Client: The target is a putative Se/S carrier protein-like domain-containing protein from Sporomusaceae, and the binder is a nanobody.

Target sequence: MSEAKDRLISFASVHHAIKAEKLLTEAGVAVTALPTPREISISCGQCLLLAAKDQQQALAVLAQADVLWSKLYSRDQQQRVYELLSEYGRNL

Starting nanobody sequence: EVQLVESGGGLVQPGGSLRLSCAASGGTFSSKYWGWFRQAPGKEREFVAAINLRYGIKAYADSVKGRFTISADNSKNTAYLQMNSLKPEDTAVYYCAKARSGGRRDWGQGTLVTVSS

The two are predicted to dock like this:
Amino acid sequence: MSEAKDRLISFASVHHAIKAEKLLTEAGVAVTALPTPREISISCGQCLLLAAKDQQQALAVLAQADVLWSKLYSRDQQQRVYELLSEYGRNL
Amino acid sequence: EVQLVESGGGLVQPGGSLRLSCAASGGTFSSKYWGWFRQAPGKEREFVAAINLRYGIKAYADSVKGRFTISADNSKNTAYLQMNSLKPEDTAVYYCAKARSGGRRDWGQGTLVTVSS
């Protein structure tokens, strides 16, 4: 199975995005902060971009630290196609 | 940079337990973050557990929650993974990792865990 797609995580607030970036970087996960792409939201916000291979660790770290992320997307960077993979907090 | 040596792997029956250790030596230790990963034959390396001693945070993959426990003793530069209720699907080479600044990790060479009846 190809893992050529990367992952984009949106956050409940800028505060949570900043905390997430710090925690994931300290965990050895390479992340890039990006504005939320227009293809997936009409509102401006901050997202973190990371490799697909780091998704499991990233989500586990964020959950344990009570960082409120909102949506997780798979991104095909060549086709600019985003697929919603999951939403955090919808269980509440 | 930092050398990591895993130990404690072996052959165990389903339902059994193993405790893995990872000793760090050499280099400068700049992070209090340890992780365990595993790679089964023909599969990609996957996350198992992590501990961030700076914040007191432990995180686990869903597949091991409730069965595995990560711990670390930073004064001894050693991390541990207690694996209970082992299943055949836990069979893999287990790697420890220690984070460095800049989103990078040092890796050990791995220890094999085989769970088979």
């Amino acid at each position: 199975m190809s893992e050529a797609k990367d992952r984009l995580i949106s956050f409940a607030s800028v505060h949570h995005a900043i905390k997430a970036e710090k925690l994931l970087t300290e965990a050895g996960v390479a992340v890039t902060a990006l504005p939320t792409p227009r293809e997936i939201s009409i509102s401006c916000g901050q997202c973190l971009l990371l490799a697909a291979k780091d998704q499991q660790q990233a989500l586990a770290v964020l959950a344990q630290a009570d960082v409120l992320w909102s949506k997780l997307y798979s991104r095909d960077q060549q086709q600019r196609v985003y697929e919603l993979l999951s939403e955090y907090g919808r269980n509440l | 940079e930092v050398q990591l040596v895993e130990s404690g792997g072996g052959l165990v029956q389903p339902g059994g337990s193993l405790r893995l250790s990872c000793a760090a030596s050499g280099g400068t230790f700049s992070s209090k973050y340890w992780g365990w990963f595993r790679q089964a034959p023909g599969k990609e390396r996957e996350f198992v557990a992590a501990i961030n001693l700076r914040y007191g945070i432990k995180a686990y993959a869903d597949s091991v929650k409730g069965r595995f426990t990560i711990s670390a003793d930073n004064s001894k530069n050693t991390a541990y993974l207690q694996m209970n209720s082992l299943k055949p699907e836990d069979t893999a080479v287990y790697y420890c990792a220690k984070a460095r600044s800049g989103g990078r990790r040092d890796w050990g060479q791995g220890t094999l865990v085989t769970v088979s009846s």

Every structure and every outcome discussed here is a computer prediction, not a laboratory measurement, and residues are numbered sequentially along each chain. The first trial is a mutation in the binder's CDR2, I to L at position 57. How does it fare?

Consultant: It is predicted to be neutral, so the starting design remains the best design so far. The binder's I57 packs against Q64 and A65 of the target. L57 keeps the contact with A65 but loses the one with Q64. The two side chains are similar in size and equally greasy, which probably explains the small effect.

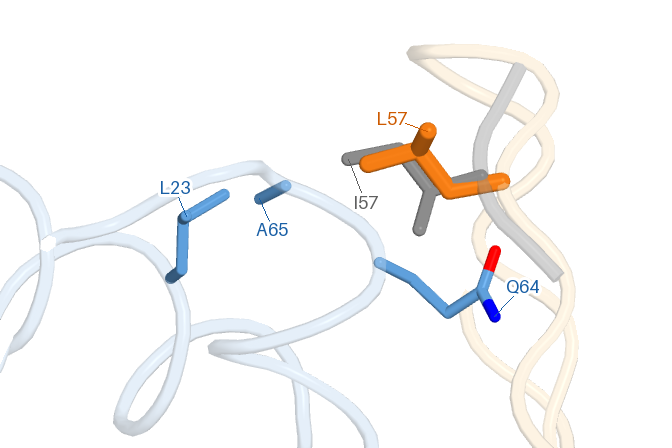
Close-up of I to L at position 57, with the old side chain in gray, the new one in orange and target residues L23, Q64 and A65 in blue. Each close-up shows one of several predicted models, with close polar atoms joined by dashes; the discussion ignores those that don't recur across predictions.

Client: Next is CDR3, with R to E at position 105. What happens there?

Consultant: This one ranks far lower, and the starting design stays in front. R105 is busy in the modelled interface: its side chain hydrogen-bonds to the backbone of the target's G28 and to Q57, packs on G28 and forms a salt bridge with D54, although it also sits near the like-charged K53. With E105 the model finds no pose it can trust, so there are no new contacts to read. Reversing the charge beside D54 is a likely reason.

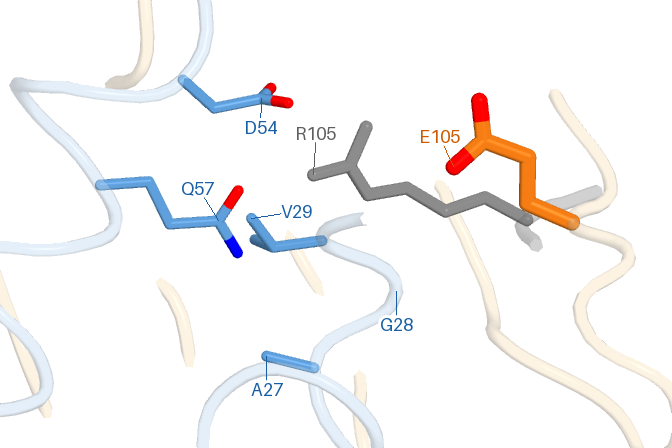
Close-up of R to E at position 105, the variant laid onto the earlier design's pose, with target residues A27, G28, V29, D54 and Q57.

Client: And R to P at the same position?

Consultant: It is expected to be a much weaker binder, and it is not carried forward. P105 has neither the charge nor the reach of R105, so it cannot replace the salt bridge to the target's D54 or the side-chain hydrogen bonds to G28 and Q57. That loss probably matters, but the complex is again predicted without confidence, which leaves the details open.

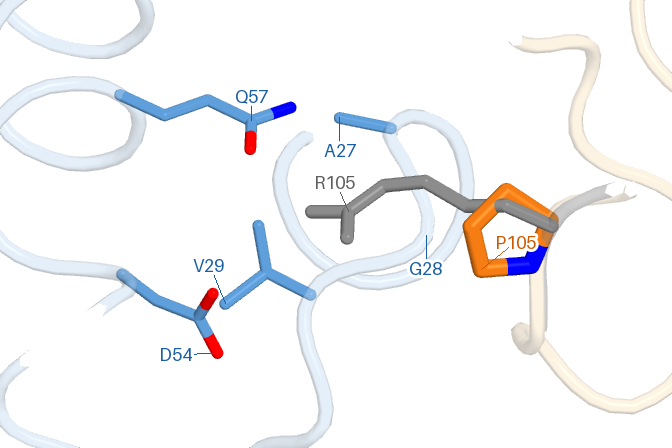
Close-up of R to P at position 105, with target residues A27, G28, V29, D54 and Q57.

Client: Moving to CDR1, what does Y to M at position 33 do?

Consultant: It is predicted to be deleterious, by a clear margin, so Y33 stays. In the best design so far, Y33 packs on the target's E26 and A27 and hydrogen-bonds to Q57. M33 is hydrophobic and flexible, but it has no aromatic ring and no hydroxyl, so the bond to Q57 is probably what it misses. No reliable arrangement emerges for the variant.

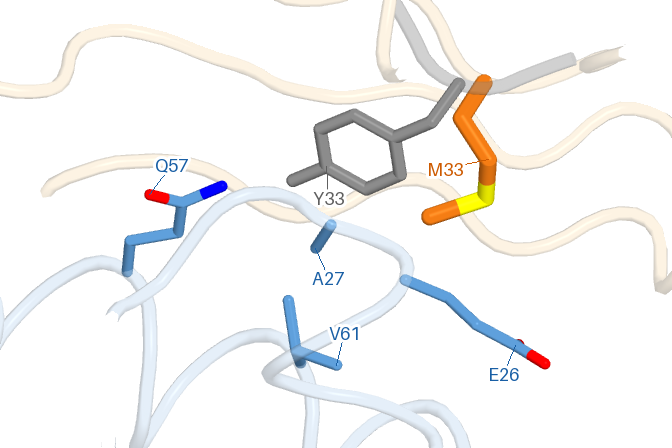
Close-up of Y to M at position 33, with target residues E26, A27, Q57 and V61.

Client: Would a branched side chain do differently there, with Y to I at position 33?

Consultant: It scores far below the best design so far, a larger drop than M gives. I33 also lacks the ring and the hydroxyl, and it is shorter than Y, so it likely fills less of the space over the target's E26 and A27 and cannot make the side-chain hydrogen bond to Q57. Here too the predicted pose is too uncertain to show what replaces those contacts.

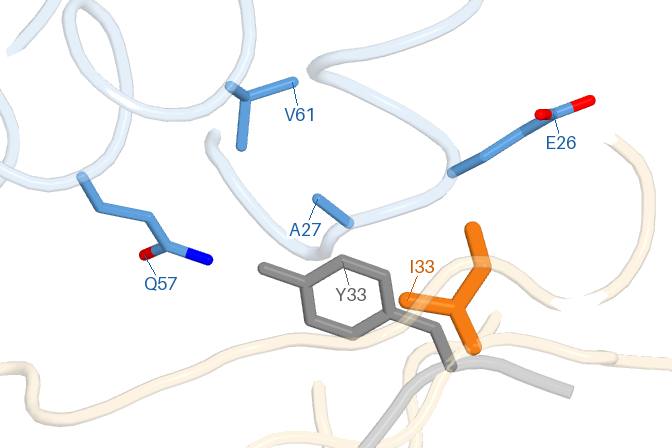
Close-up of Y to I at position 33, with target residues E26, A27, Q57 and V61.

Client: Back in CDR2, how does A to K at position 59 rank?

Consultant: Far lower, and A59 is retained. That small side chain packs on the target's A60 and V61, a small and greasy patch. K59 brings length and a positive charge to a place that offers neither room nor an obvious partner, which is the probable difficulty. The model does not commit to a binding pose for it.

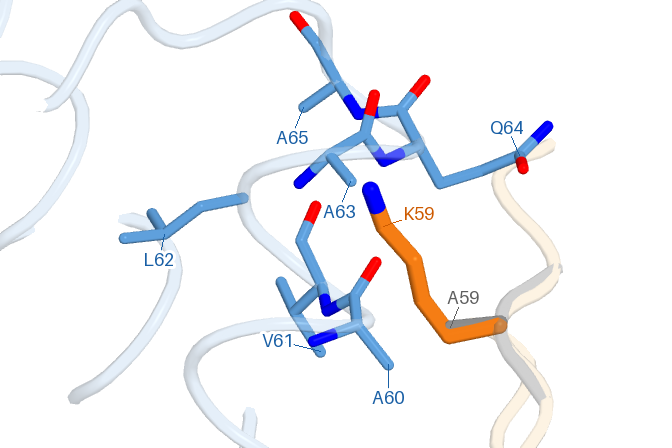
Close-up of A to K at position 59, the variant laid onto the earlier design's pose, with target residues A60, V61, L62, A63, Q64 and A65.

Client: Position 105 again, this time R to G. What is the outcome?

Consultant: A large predicted loss, so R105 remains in the best design so far. G105 has no side chain at all, and everything R105 does with its side chain goes: the hydrogen bonds to the target's G28 and Q57 and the salt bridge to D54. E, P and G differ greatly from one another, yet all three lack a long, positively charged side chain, and that is the likeliest common fault. The pose for G105 is not dependable either.

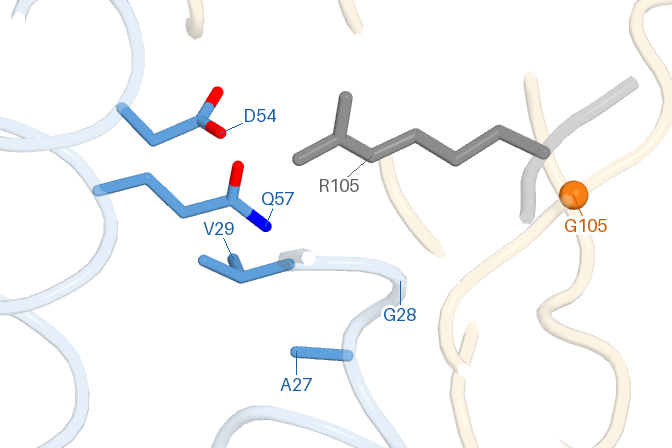
Close-up of R to G at position 105, with target residues A27, G28, V29, D54 and Q57.

Client: What about removing a side chain in CDR2, with Y to G at position 55?

Consultant: That is predicted to be neutral, and the best design so far does not change. Y55 hydrogen-bonds to the target's K22 and packs on L23, while G55 holds no lasting contact. The binder's neighbouring R54 also loses its salt bridge with the target's E26, though it no longer sits near the like-charged K22. Elsewhere, the binder's G103 gains a backbone-to-backbone hydrogen bond with the target's A30. These gains and losses may offset one another.

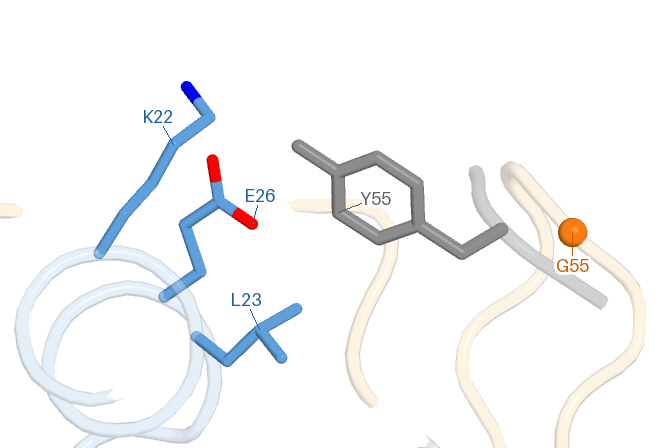
Close-up of Y to G at position 55, with target residues K22, L23 and E26.

Client: In CDR3, R to K at position 104?

Consultant: It ranks about level with the best design so far, so R104 stays. Both R104 and K104 only skim the target's G28, and both carry a positive charge, so little probably changes at the position itself. The one other difference is that the binder's R54 is no longer close to the target's K22.

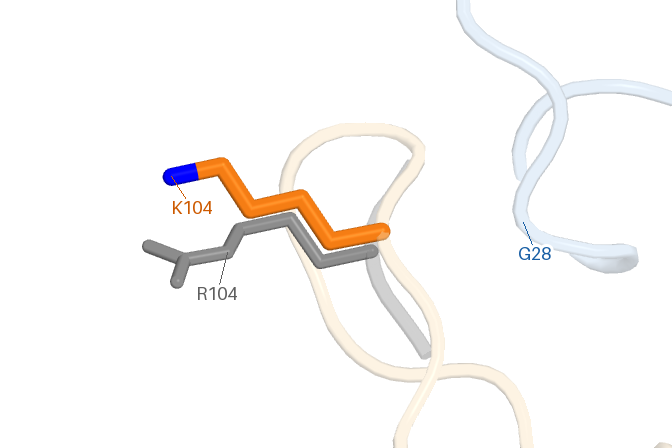
Close-up of R to K at position 104, with target residue G28.

Client: And the same swap one residue along, R to K at position 105?

Consultant: It is predicted to be beneficial, and the design carrying K105 becomes the best design so far. K105 keeps the side-chain hydrogen bonds to the target's G28 backbone and to Q57, and still packs on G28. It gives up the salt bridge with D54, but also the closeness to like-charged K53. Keeping the length and positive charge while easing that repulsion is a plausible reason. The binder's G103 also gains a backbone-to-backbone bond with the target's A30, while A59 loses its contact with V61.

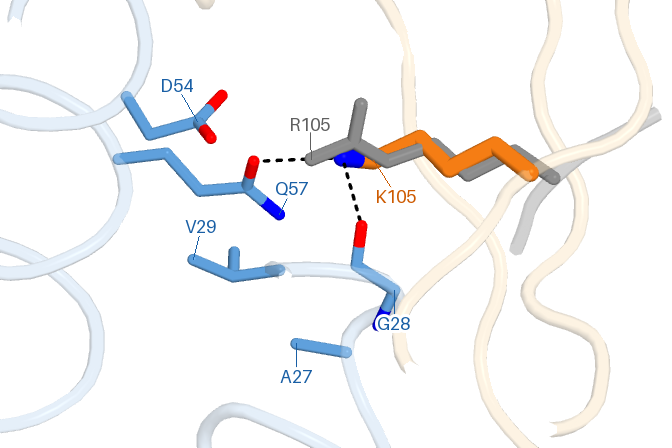
Close-up of R to K at position 105, with target residues A27, G28, V29, D54 and Q57.

Client: With K105 in place, what does G to N at position 103 do?

Consultant: It is expected to be a weaker binder, so G103 is kept. G103 shares a backbone-to-backbone hydrogen bond with the target's A30. N103 loses it and makes only loose contact with T25, G28, V29 and A30, even though the binder's A59 now packs on Q64. The added side chain probably disturbs a close backbone approach that G allows.

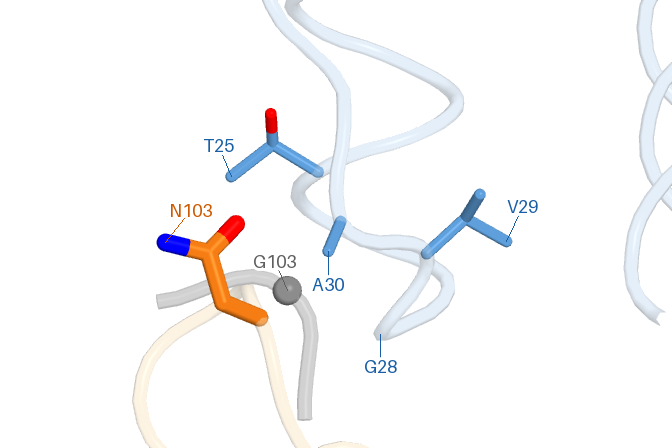
Close-up of G to N at position 103, with target residues T25, G28, V29 and A30.

Client: Does I to L at position 57 behave differently on this new background?

Consultant: No, it again scores about the same, and I57 stays. As before, I57 touches the target's Q64 and A65, and L57 keeps only A65. The binder's neighbouring K58 also loses a hydrogen bond from its backbone to Q64. Two greasy side chains of equal size still seem nearly interchangeable here.

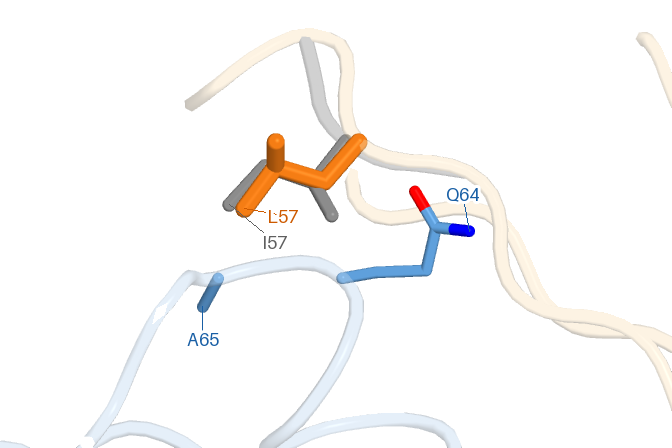
Close-up of I to L at position 57 in the design carrying K105, with target residues Q64 and A65.

Client: What of R to S at position 100, in CDR3?

Consultant: It makes no real difference to the ranking, and the best design so far stands. Neither R100 nor S100 has a lasting contact with the target, which fits the result: trading a long charged side chain for a small polar one alters little where nothing is being touched. The binder's F37 does lose its packing on the target's Q57, with no visible cost.

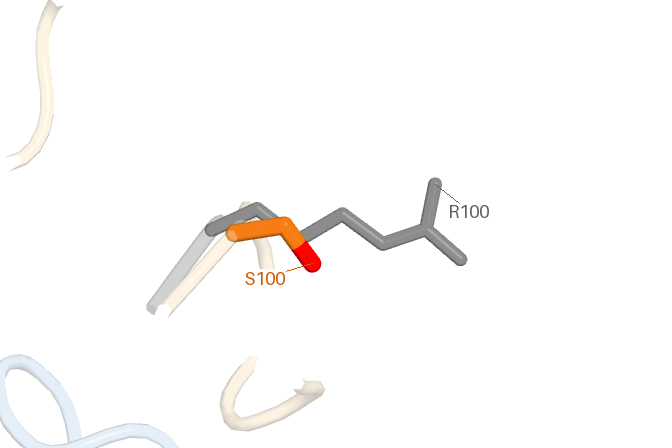
Close-up of R to S at position 100, where no target residue is close enough to be drawn.

Client: Position 55 once more, now Y to L?

Consultant: This design ranks higher, and L55 is carried forward alongside K105. The contacts at the position do not explain the gain: on this background Y55 packs on the target's L23, while L55 touches it only lightly. What does appear is a hydrogen bond from the binder's N52 to the target's E26, which may contribute. With G55 neutral on the earlier background, the aromatic ring at least seems dispensable.

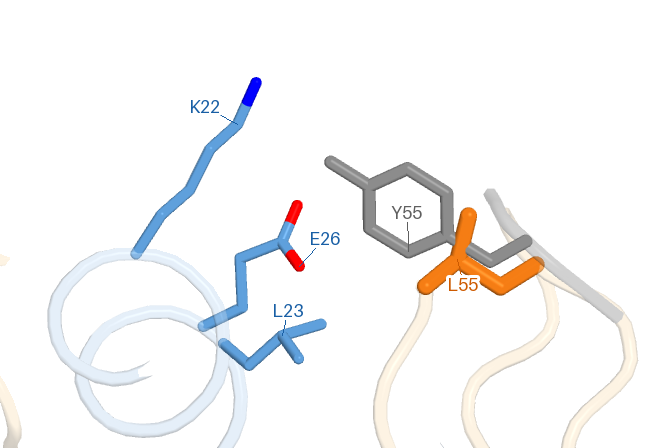
Close-up of Y to L at position 55, with target residues K22, L23 and E26.

Client: How about K to N at position 58, also in CDR2?

Consultant: It is predicted to be neutral, and K58 remains. Its link to the target is a hydrogen bond from its own backbone to Q64, and N58 makes the same one. Since the side chain is not what makes that contact, exchanging it likely matters little.

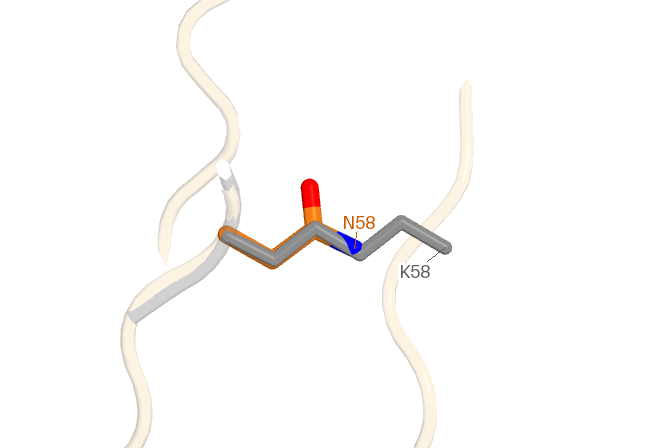
Close-up of K to N at position 58, where no target residue is close enough to be drawn.

Client: And A to L at position 99, in CDR3?

Consultant: It falls far below the best design so far, so A99 is kept. A99 packs on the target's A27, one small residue against another. L99 is greasy too, so polarity is not the issue; its extra bulk probably is. The model offers no firm pose to show where that bulk would go.

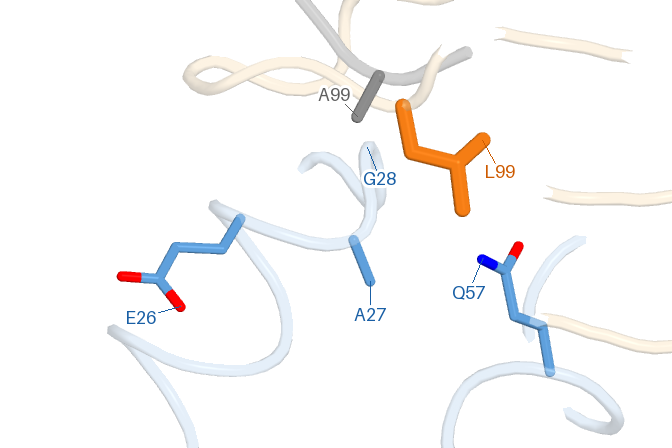
Close-up of A to L at position 99, with target residues E26, A27, G28 and Q57.

Client: In CDR2, what does N to I at position 52 do?

Consultant: It is expected to be a stronger binder, and it becomes the best design so far, adding I52 to K105 and L55. N52 hydrogen-bonds to the target's E26; I52 gives that up and packs on L23, a greasy match that may well account for the gain. Other contacts shift as well. The binder's Y33 moves its packing from E26 to Q57, and K105 adds a hydrogen bond to the backbone of A27, while F47 loses its packing on A60 and a backbone hydrogen bond to Q56.

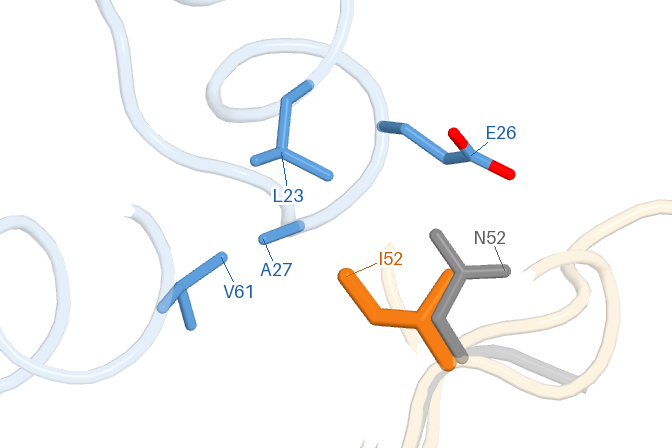
Close-up of N to I at position 52, with target residues L23, E26, A27 and V61.

Client: Which design stands as the overall best, and how does it compare with the start?

Consultant: It is the one with three mutations: N to I at position 52, Y to L at position 55 and R to K at position 105. It ranks far above the starting design, with moderate confidence in its predicted interface.

Final nanobody sequence: EVQLVESGGGLVQPGGSLRLSCAASGGTFSSKYWGWFRQAPGKEREFVAAIILRLGIKAYADSVKGRFTISADNSKNTAYLQMNSLKPEDTAVYYCAKARSGGRKDWGQGTLVTVSS

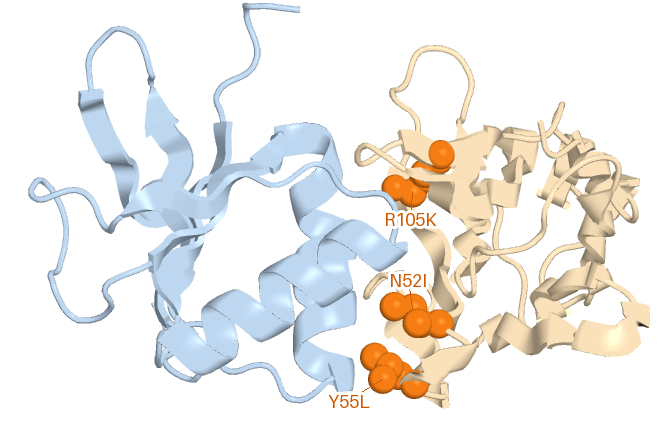
The whole final complex, with the target in pale blue, the binder in pale orange and the side chains that differ from the start as orange spheres.

Client: What does this target want from a binder?

Consultant: The predictions favor a mostly greasy, closely fitted surface with a few well-placed polar contacts. At position 105, they favor a long, positively charged side chain that reaches the target's G28 and Q57; K ranks above R, while E, P and G all fall far behind. At 33, Y is preferred, since its ring packs on A27 and Q57 and it hydrogen-bonds to Q57; M and I both lose out.

Small residues suit the tight spots: A at 99 against A27, and A at 59 against A60 and V61. Avoid bulk at the first and a long charged side chain at the second. G at 103 is also worth keeping, judging by N.

Around the target's L23, I at 52 is favored over N. L at 55 is favored over Y, though for reasons the contacts leave unclear. At 57, I and L serve equally well. Positions 58, 100 and 104 tolerate the single change tried at each, so they offer little to gain on this evidence.

F47, packing on Q56 and Q57, and R54, in a salt bridge with E26, also belong to the final interface. Neither is mutated in any trial, so their importance remains an assumption.